Substitutions in a nanobody against a PRC-barrel domain containing protein

Our target is a PRC-barrel domain containing protein, shown here with this sequence: MTQNVTEDDEGKPIKHGNDKVGRVIDVEHGTAYVDPDPGITETVMSKLGWADRDEDTYPLQEASIETITDDEIRLSE

Our starting nanobody, numbered sequentially rather than by an antibody scheme, is: QVQLQESGGGLVQPGGSLRLSCTASESIDSLNAMGWYRQISGKERELVARIRIVRGRTDYSDSVKGRFTITRDNTKNTVYLQMNSLKRGDTAVYYCNAKAYGRDSTEDIWGQGTQVTVSS

This is the structural model for those sequences.
């Protein structure tokens, strides 16, 4: 399935619209783990299921991914 | 530009131990990963052990699992490879590797290599 992340996606920025909201820092068994940018909004944190979780990094649910390109991972609306 | 300095290689008998060290010229906190690859004579460079800096997650090749342990000391910008129960098949040049973040990917940085020879 073209929506599965791999280790080749490590380092990619995570985009919501035109805004970078984080970066892929690890891929474990097809799951991207994201380091959120300091400026990420609570609205986006809630959308991703990361709100109210006091974590250093967060798994990115596959359902949140619209597209994986060579340069970035784009979030769904 | 991050530079890597390895040390700790040498000659050891089968069943012996060595500890490799790799020191980065900058803080390792900003790196994606650090670890070791090795090149057995006549073969391609292969992963030995790796630690993901942020998550602390480690990877080992099957051939070294249970015998080698990767650790880090962030205050010294150094990663260590403890190699126990060494076998003749572990003889290789061991290269420190770091993965730095680029614009949209990771980029490899390599040390110059240190020889490990396991022989009686």
């Amino acid at each position: 399935m073209t929506q599965n992340v791999t280790e080749d996606d490590e380092g990619k920025p995570i985009k919501h619209g035109n805004d970078k909201v984080g970066r892929v820092i690890d891929v474990e068994h097809g799951t991207a783990y994201v380091d959120p940018d300091p400026g990420i909004t609570e609205t986006v944190m809630s959308k991703l299921g990361w709100a109210d979780r006091d974590e250093d990094t967060y798994p990115l649910q596959e359902a949140s991914i619209e597209t994986i390109t060579d340069d970035e991972i784009r979030l769904s609306e | 530009q991050v530079q890597l300095q390895e040390s700790g290689g040498g000659l050891v008998q089968p069943g012996g131990s060595l500890r490799l060290s790799c020191t980065a010229s900058e803080s390792i906190d900003s790196l994606n990963a650090m670890g070791w690859y090795r090149q057995i004579s006549g073969k391609e460079r292969e992963l030995v052990a790796r630690i993901r800096i942020v998550r602390g997650r480690t990877d080992y090749s099957d051939s070294v699992k249970g015998r080698f342990t990767i650790t880090r000391d962030n205050t010294k910008n150094t990663v260590y490879l403890q190699m126990n129960s060494l076998k003749r098949g572990d003889t290789a040049v061991y290269y420190c590797n770091a993965k730095a973040y680029g614009r949209d990917s990771t980029e490899d940085i390599w040390g110059q290599g240190t020889q490990v020879t396991v022989s009686s």

The structures here are computer models, so take every effect on binding as a prediction, not a measurement.

1. In the presence of R50→N + R52→E, predicted binding appears greatly diminished. In the starting design, our current lead, both CDR2 arginines form salt bridges: R50 with the target's E7, and R52 with its E7, E10 and D26. The mutant has no reliable docking position. It probably suffers from losing positive charge and bringing a carboxylate to an acidic patch, though we cannot separate the substitutions.

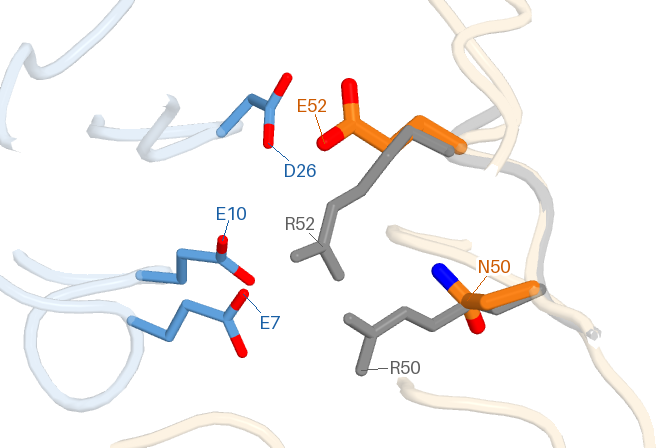
R50→N + R52→E laid onto the earlier design's pose near E7, E10 and D26, with old side chains gray, new ones orange and target residues blue. Each close-up shows one of several predicted models, with close polar atoms joined by dashes; the description keeps to bonds found in a majority of the models.

2. Following R52→V, the modelled complex is much less stable. Valine still rests against the target's D26 but loses the arginine's salt bridges. The binder's R50 switches from E7 to E10 and D26, and its D104 leaves the target's D71. A short, nonpolar side chain seems a poor partner for these carboxylates, even with R50 filling in.

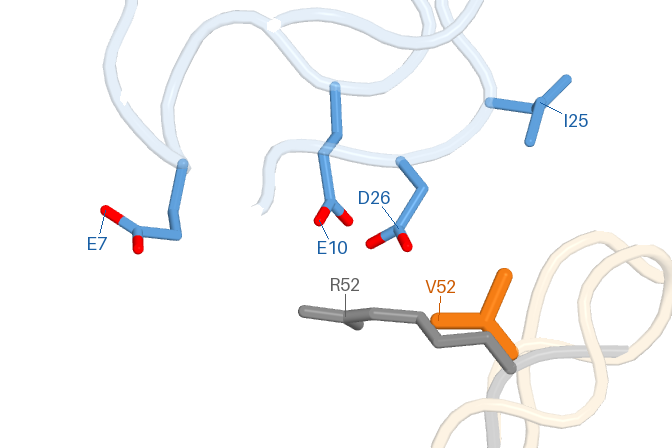
R52→V beside target E7, E10, I25 and D26.

3. In the N32→I + D104→S mutant, the binder's predicted hold is far weaker. In the lead, N32 of CDR1 hydrogen-bonds to the backbone of target I25, while D104 of CDR3 lies against the like-charged target D71. The mutant cannot be placed with confidence. Isoleucine has no polar group to make that hydrogen bond, a plausible cost, but both positions change at once.

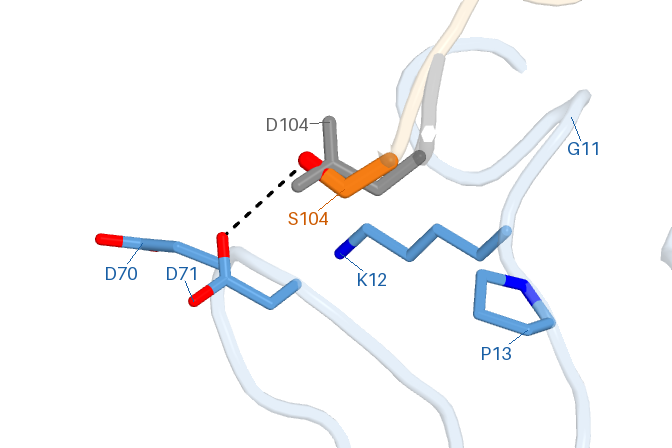
D104→S with target G11, K12, P13, D70 and D71.

4. The R55→I + D104→E mutant is expected to lose a great deal of affinity. R55, in CDR2, normally lies against the target's I25, D26 and Y33 and forms salt bridges with D26 and E28. Isoleucine cannot supply that charge, and glutamate keeps a negative charge at a position next to target D71. Either could contribute, and no dependable pose emerges to tell us more.

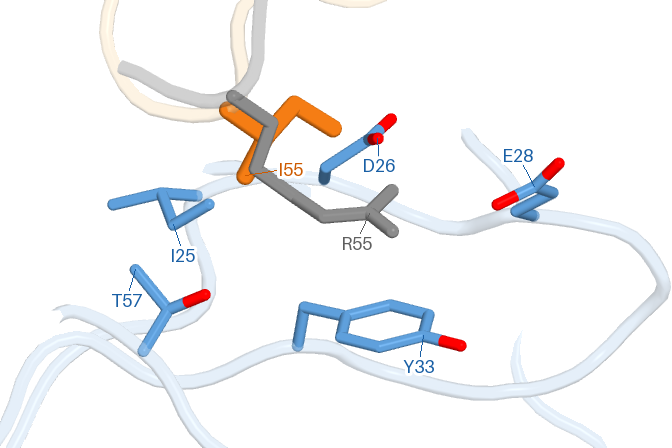
R55→I laid onto the earlier design's pose near target I25, D26, E28 and Y33.

5. Let's talk about R55→Q. It badly hurts predicted binding. Here the arginine changes alone, and again the model finds no convincing arrangement. Glutamine is fairly long and can donate hydrogen bonds, but it is neutral. I infer that the target's D26 and E28 need more than polarity: arginine offers both reach and positive charge.

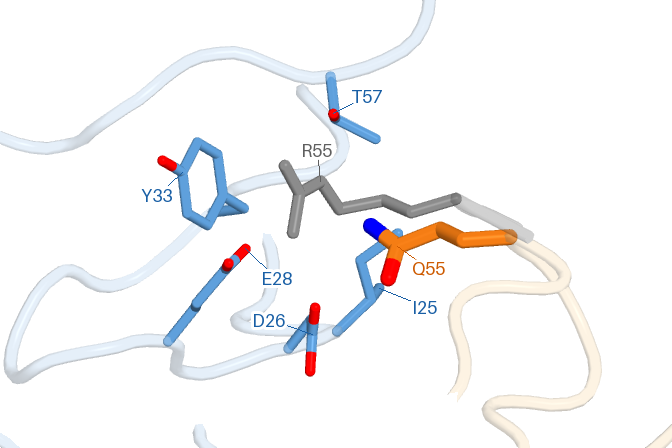
R55→Q alongside target I25, D26, E28 and Y33.

6. In the presence of Y101→V, modelled binding appears sharply diminished. This CDR3 tyrosine lies across the target's G11, R23 and I25, and with valine the binder's placement becomes uncertain. A broad ring can cover backbone and the nonpolar parts of several side chains at once. Valine is probably too small to span that surface.

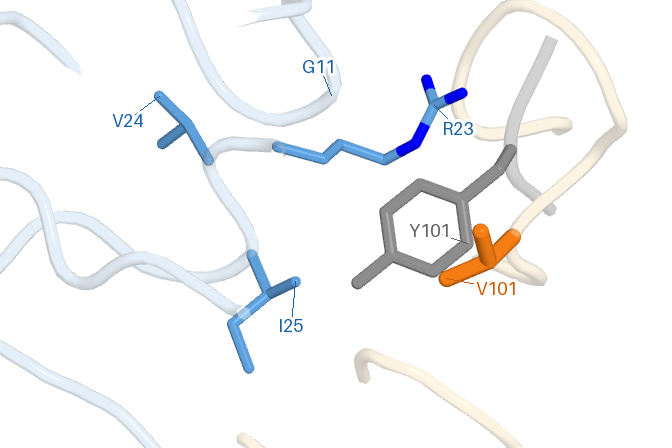
Y101→V with target G11, R23, V24 and I25.

7. Following N32→L + R55→L, the predicted complex is far less stable. Leucines can reproduce neither N32's hydrogen bond to the backbone of target I25 nor R55's salt bridges to D26 and E28. No trustworthy pose remains. Although the target presents hydrophobic I25 and Y33 here, added hydrophobicity apparently does not make up for the polar contacts.

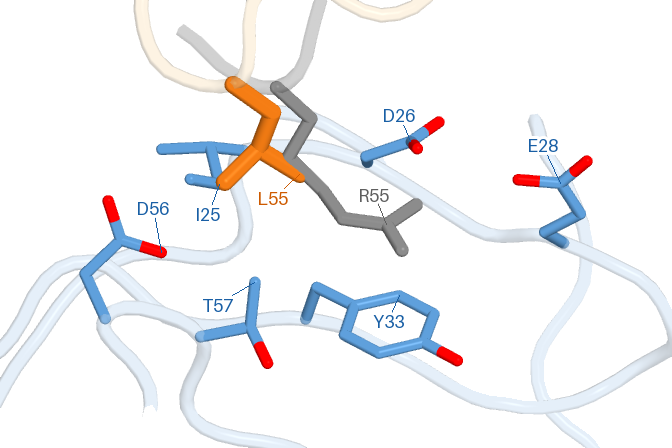
R55→L near target I25, D26, E28 and Y33.

8. In the R55→I + R57→T mutant, the computed hold on the target is much weaker. Like R55, the binder's R57 pairs with the target's D26 and E28; it also lies against E28 and hydrogen-bonds to the backbone of V27. The mutant docks without confidence, presumably because these acids lose their positive partners. Since changing R55 alone can be so damaging, we cannot judge R57's share.

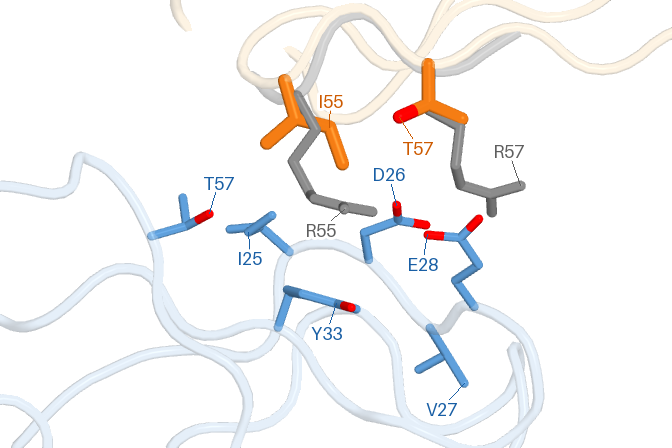
R55→I + R57→T laid onto the earlier design's pose by target D26, V27, E28 and Y33.

9. The N32→K + R55→L mutant is predicted to lose much of its affinity. Notice that net charge is preserved: CDR1 gains a positive residue as CDR2 loses one. But the substitutions replace the side chains that bond to the target's I25 backbone, D26 and E28, and the binding position is again unresolved. Where a charge sits likely matters more than the total.

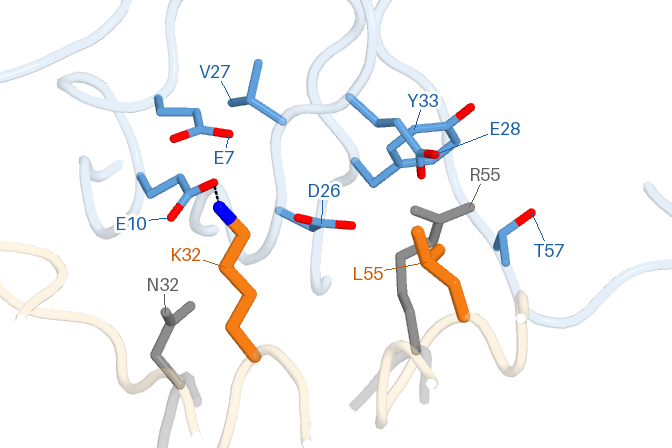
N32→K + R55→L with target E7, E10, D26, E28 and Y33.

10. Let's talk about R52→Y + G102→W. The pair severely hurts modelled binding. Tyrosine gives up R52's salt bridges to the target's E7, E10 and D26. Tryptophan adds great bulk in CDR3, where the backbone of G102 hydrogen-bonds to target R23. It might crowd that close approach or reshape the loop, but with no credible pose and both substitutions present, the cause stays open.

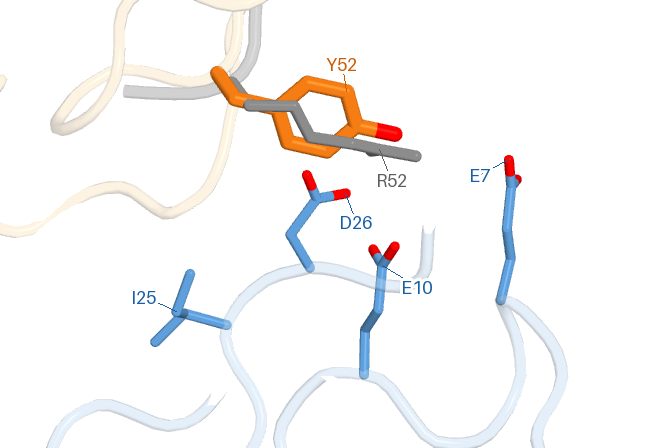
R52→Y laid onto the earlier design's pose near target E7, E10, I25 and D26.

11. In the presence of D104→G, predicted binding appears enhanced. The aspartate sat against the target's D71, acid beside acid, whereas glycine only grazes that region. Nearby, the binder's S105 now rests on target K12, and its T106 trades packing against E10 for a backbone-to-backbone hydrogen bond with it. Relief of repulsion and a more adaptable loop may both help. This mutant becomes the current lead.

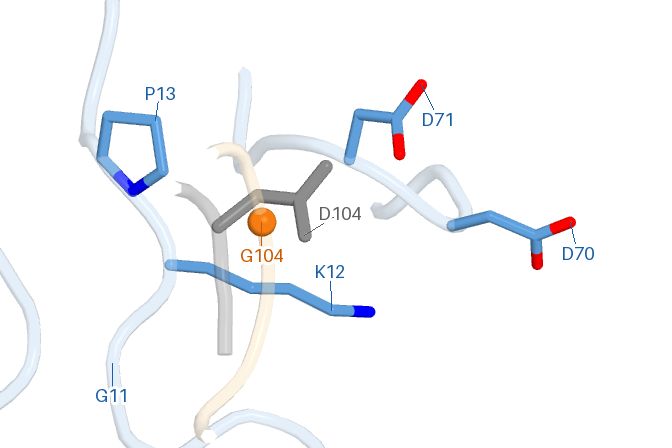
D104→G with target G11, K12, P13, D70 and D71.

12. Following R55→L, the modelled complex is much less stable than our new lead. Leucine is now the only change, and it still leaves the binder without a well-defined pose. It could in principle pack against the target's I25 and Y33, but it cannot pair with D26 and E28. As with glutamine, the missing charge and reach are the likely problem.

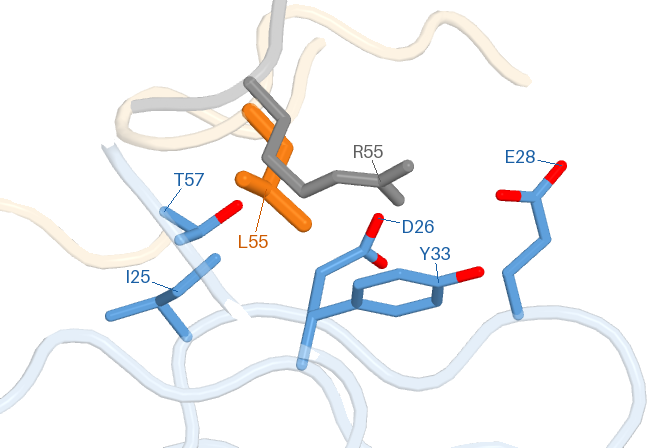
R55→L laid onto the earlier design's pose beside target I25, D26, E28 and Y33.

13. In the R103→Y + T106→S mutant, the predicted hold is far weaker. In the lead's CDR3, R103 merely brushes the target's P13 and D71, and T106 bonds to E10 through its backbone, which serine could also do. Yet the mutant has no reliable placement. The contacts do not explain this, though either side chain might help shape the loop.

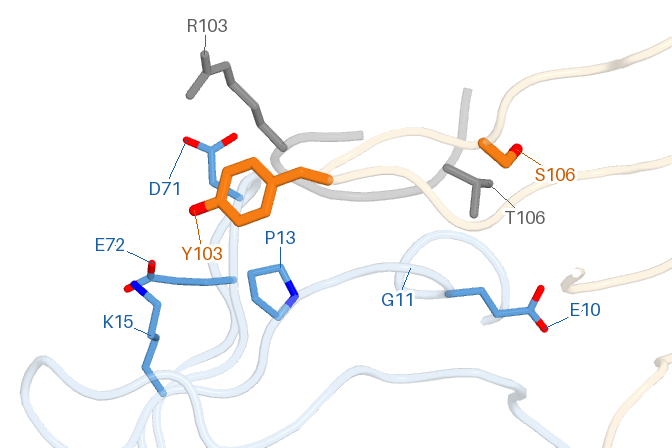
R103→Y + T106→S near target E10, G11, P13 and D71.

14. The R103→K + S105→F mutant is expected to lose substantial affinity. Lysine makes no consistent contact with the target, while phenylalanine sits against target K12 as serine did. The binder's T106 loses its backbone hydrogen bond to E10 and returns to simple packing. That suggests a less favorable CDR3 conformation, but we cannot assign it to either substitution.

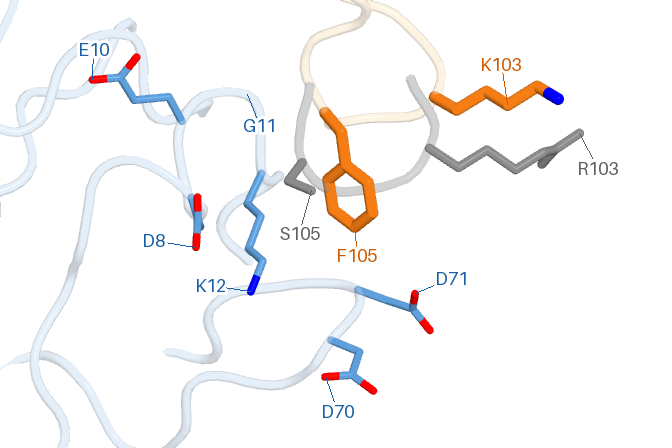
R103→K + S105→F with target D8, E10, K12 and D71.

15. Let's talk about S105→R. It leaves predicted binding about the same. Where serine rested on the target's K12, arginine now puts a positive charge near that lysine. We might expect a penalty, but perhaps these long, flexible side chains can keep their charges apart. With no gain, the current lead keeps its serine.

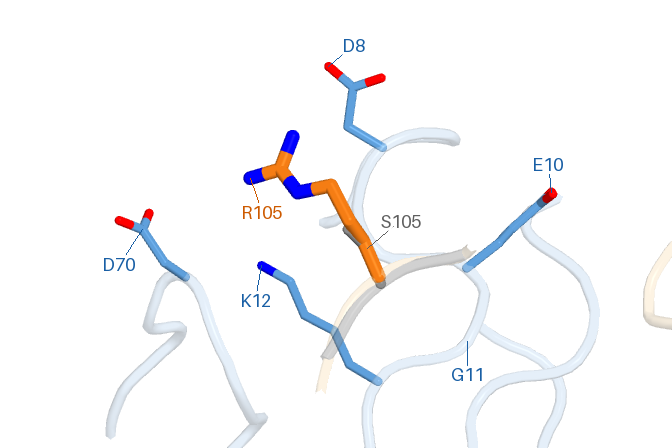
S105→R beside target D8, E10 and K12.

16. In the presence of R52→Y + D59→S, predicted binding appears enhanced. Tyrosine replaces the arginine's salt bridges with a hydrogen bond to target E10 and packing against E10 and D26. Serine, also in CDR2, makes no lasting contact but removes an acid close to target E7. Meanwhile, the binder's S105 leaves K12 to hydrogen-bond with the backbone of D8, and R57 loses its bond to the V27 backbone. Less repulsion may offset the lost salt bridges, but neither substitution is tested alone. Tyrosine's fit here does point toward G102→W as a problem in mutant 10, although the background differs. We carry both substitutions forward.

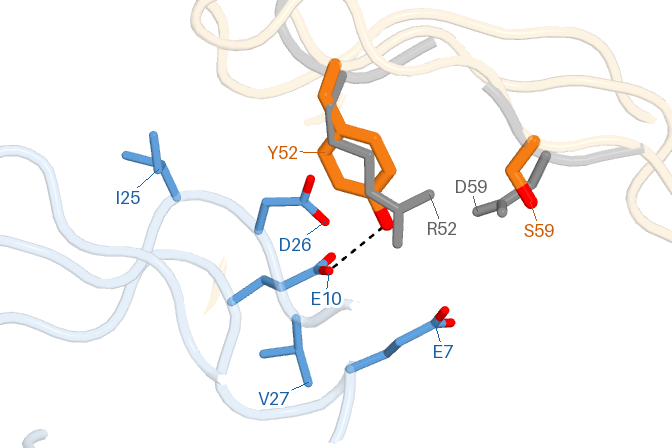
R52→Y + D59→S with target E7, E10, I25, D26 and V27.

The best design overall is therefore D104→G + R52→Y + D59→S. It has a confidently modelled interface and is predicted to bind far better than the start. Its sequence is: QVQLQESGGGLVQPGGSLRLSCTASESIDSLNAMGWYRQISGKERELVARIYIVRGRTSYSDSVKGRFTITRDNTKNTVYLQMNSLKRGDTAVYYCNAKAYGRGSTEDIWGQGTQVTVSS

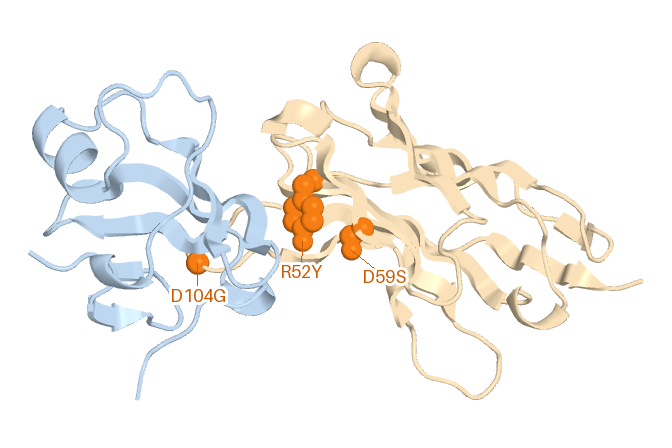
The whole final complex, with the target pale blue, the binder pale orange and side chains that differ from the start as orange spheres.

So what does this target want? The predictions favor long, positive side chains facing its D26 and E28, supplied by the binder's R55 and R57. The evidence is strongest for R55, where every neutral replacement fares badly. They also favor a broad ring at binder position 101, over target G11 and R23. Position 52 seems to need a large side chain with a polar tip that reaches E10: arginine, or tyrosine in the company of S59, rather than valine.

The best model also keeps R50 paired with target E7, N32 bonded to the I25 backbone, V54 against I25 and G102's backbone bonded to R23, though none is tested alone. In CDR3, the predictions favor glycine at 104 and a loop that lets S105 and T106 bond to the backbone of target D8 and E10. They argue against stripping charge from position 55, shrinking position 101, adding bulk at 102, or assuming that a lightly touching residue like R103 is free to change. Above all, both predicted gains include removing a binder aspartate from beside a target acid, so avoid negative charge facing D71 and probably E7.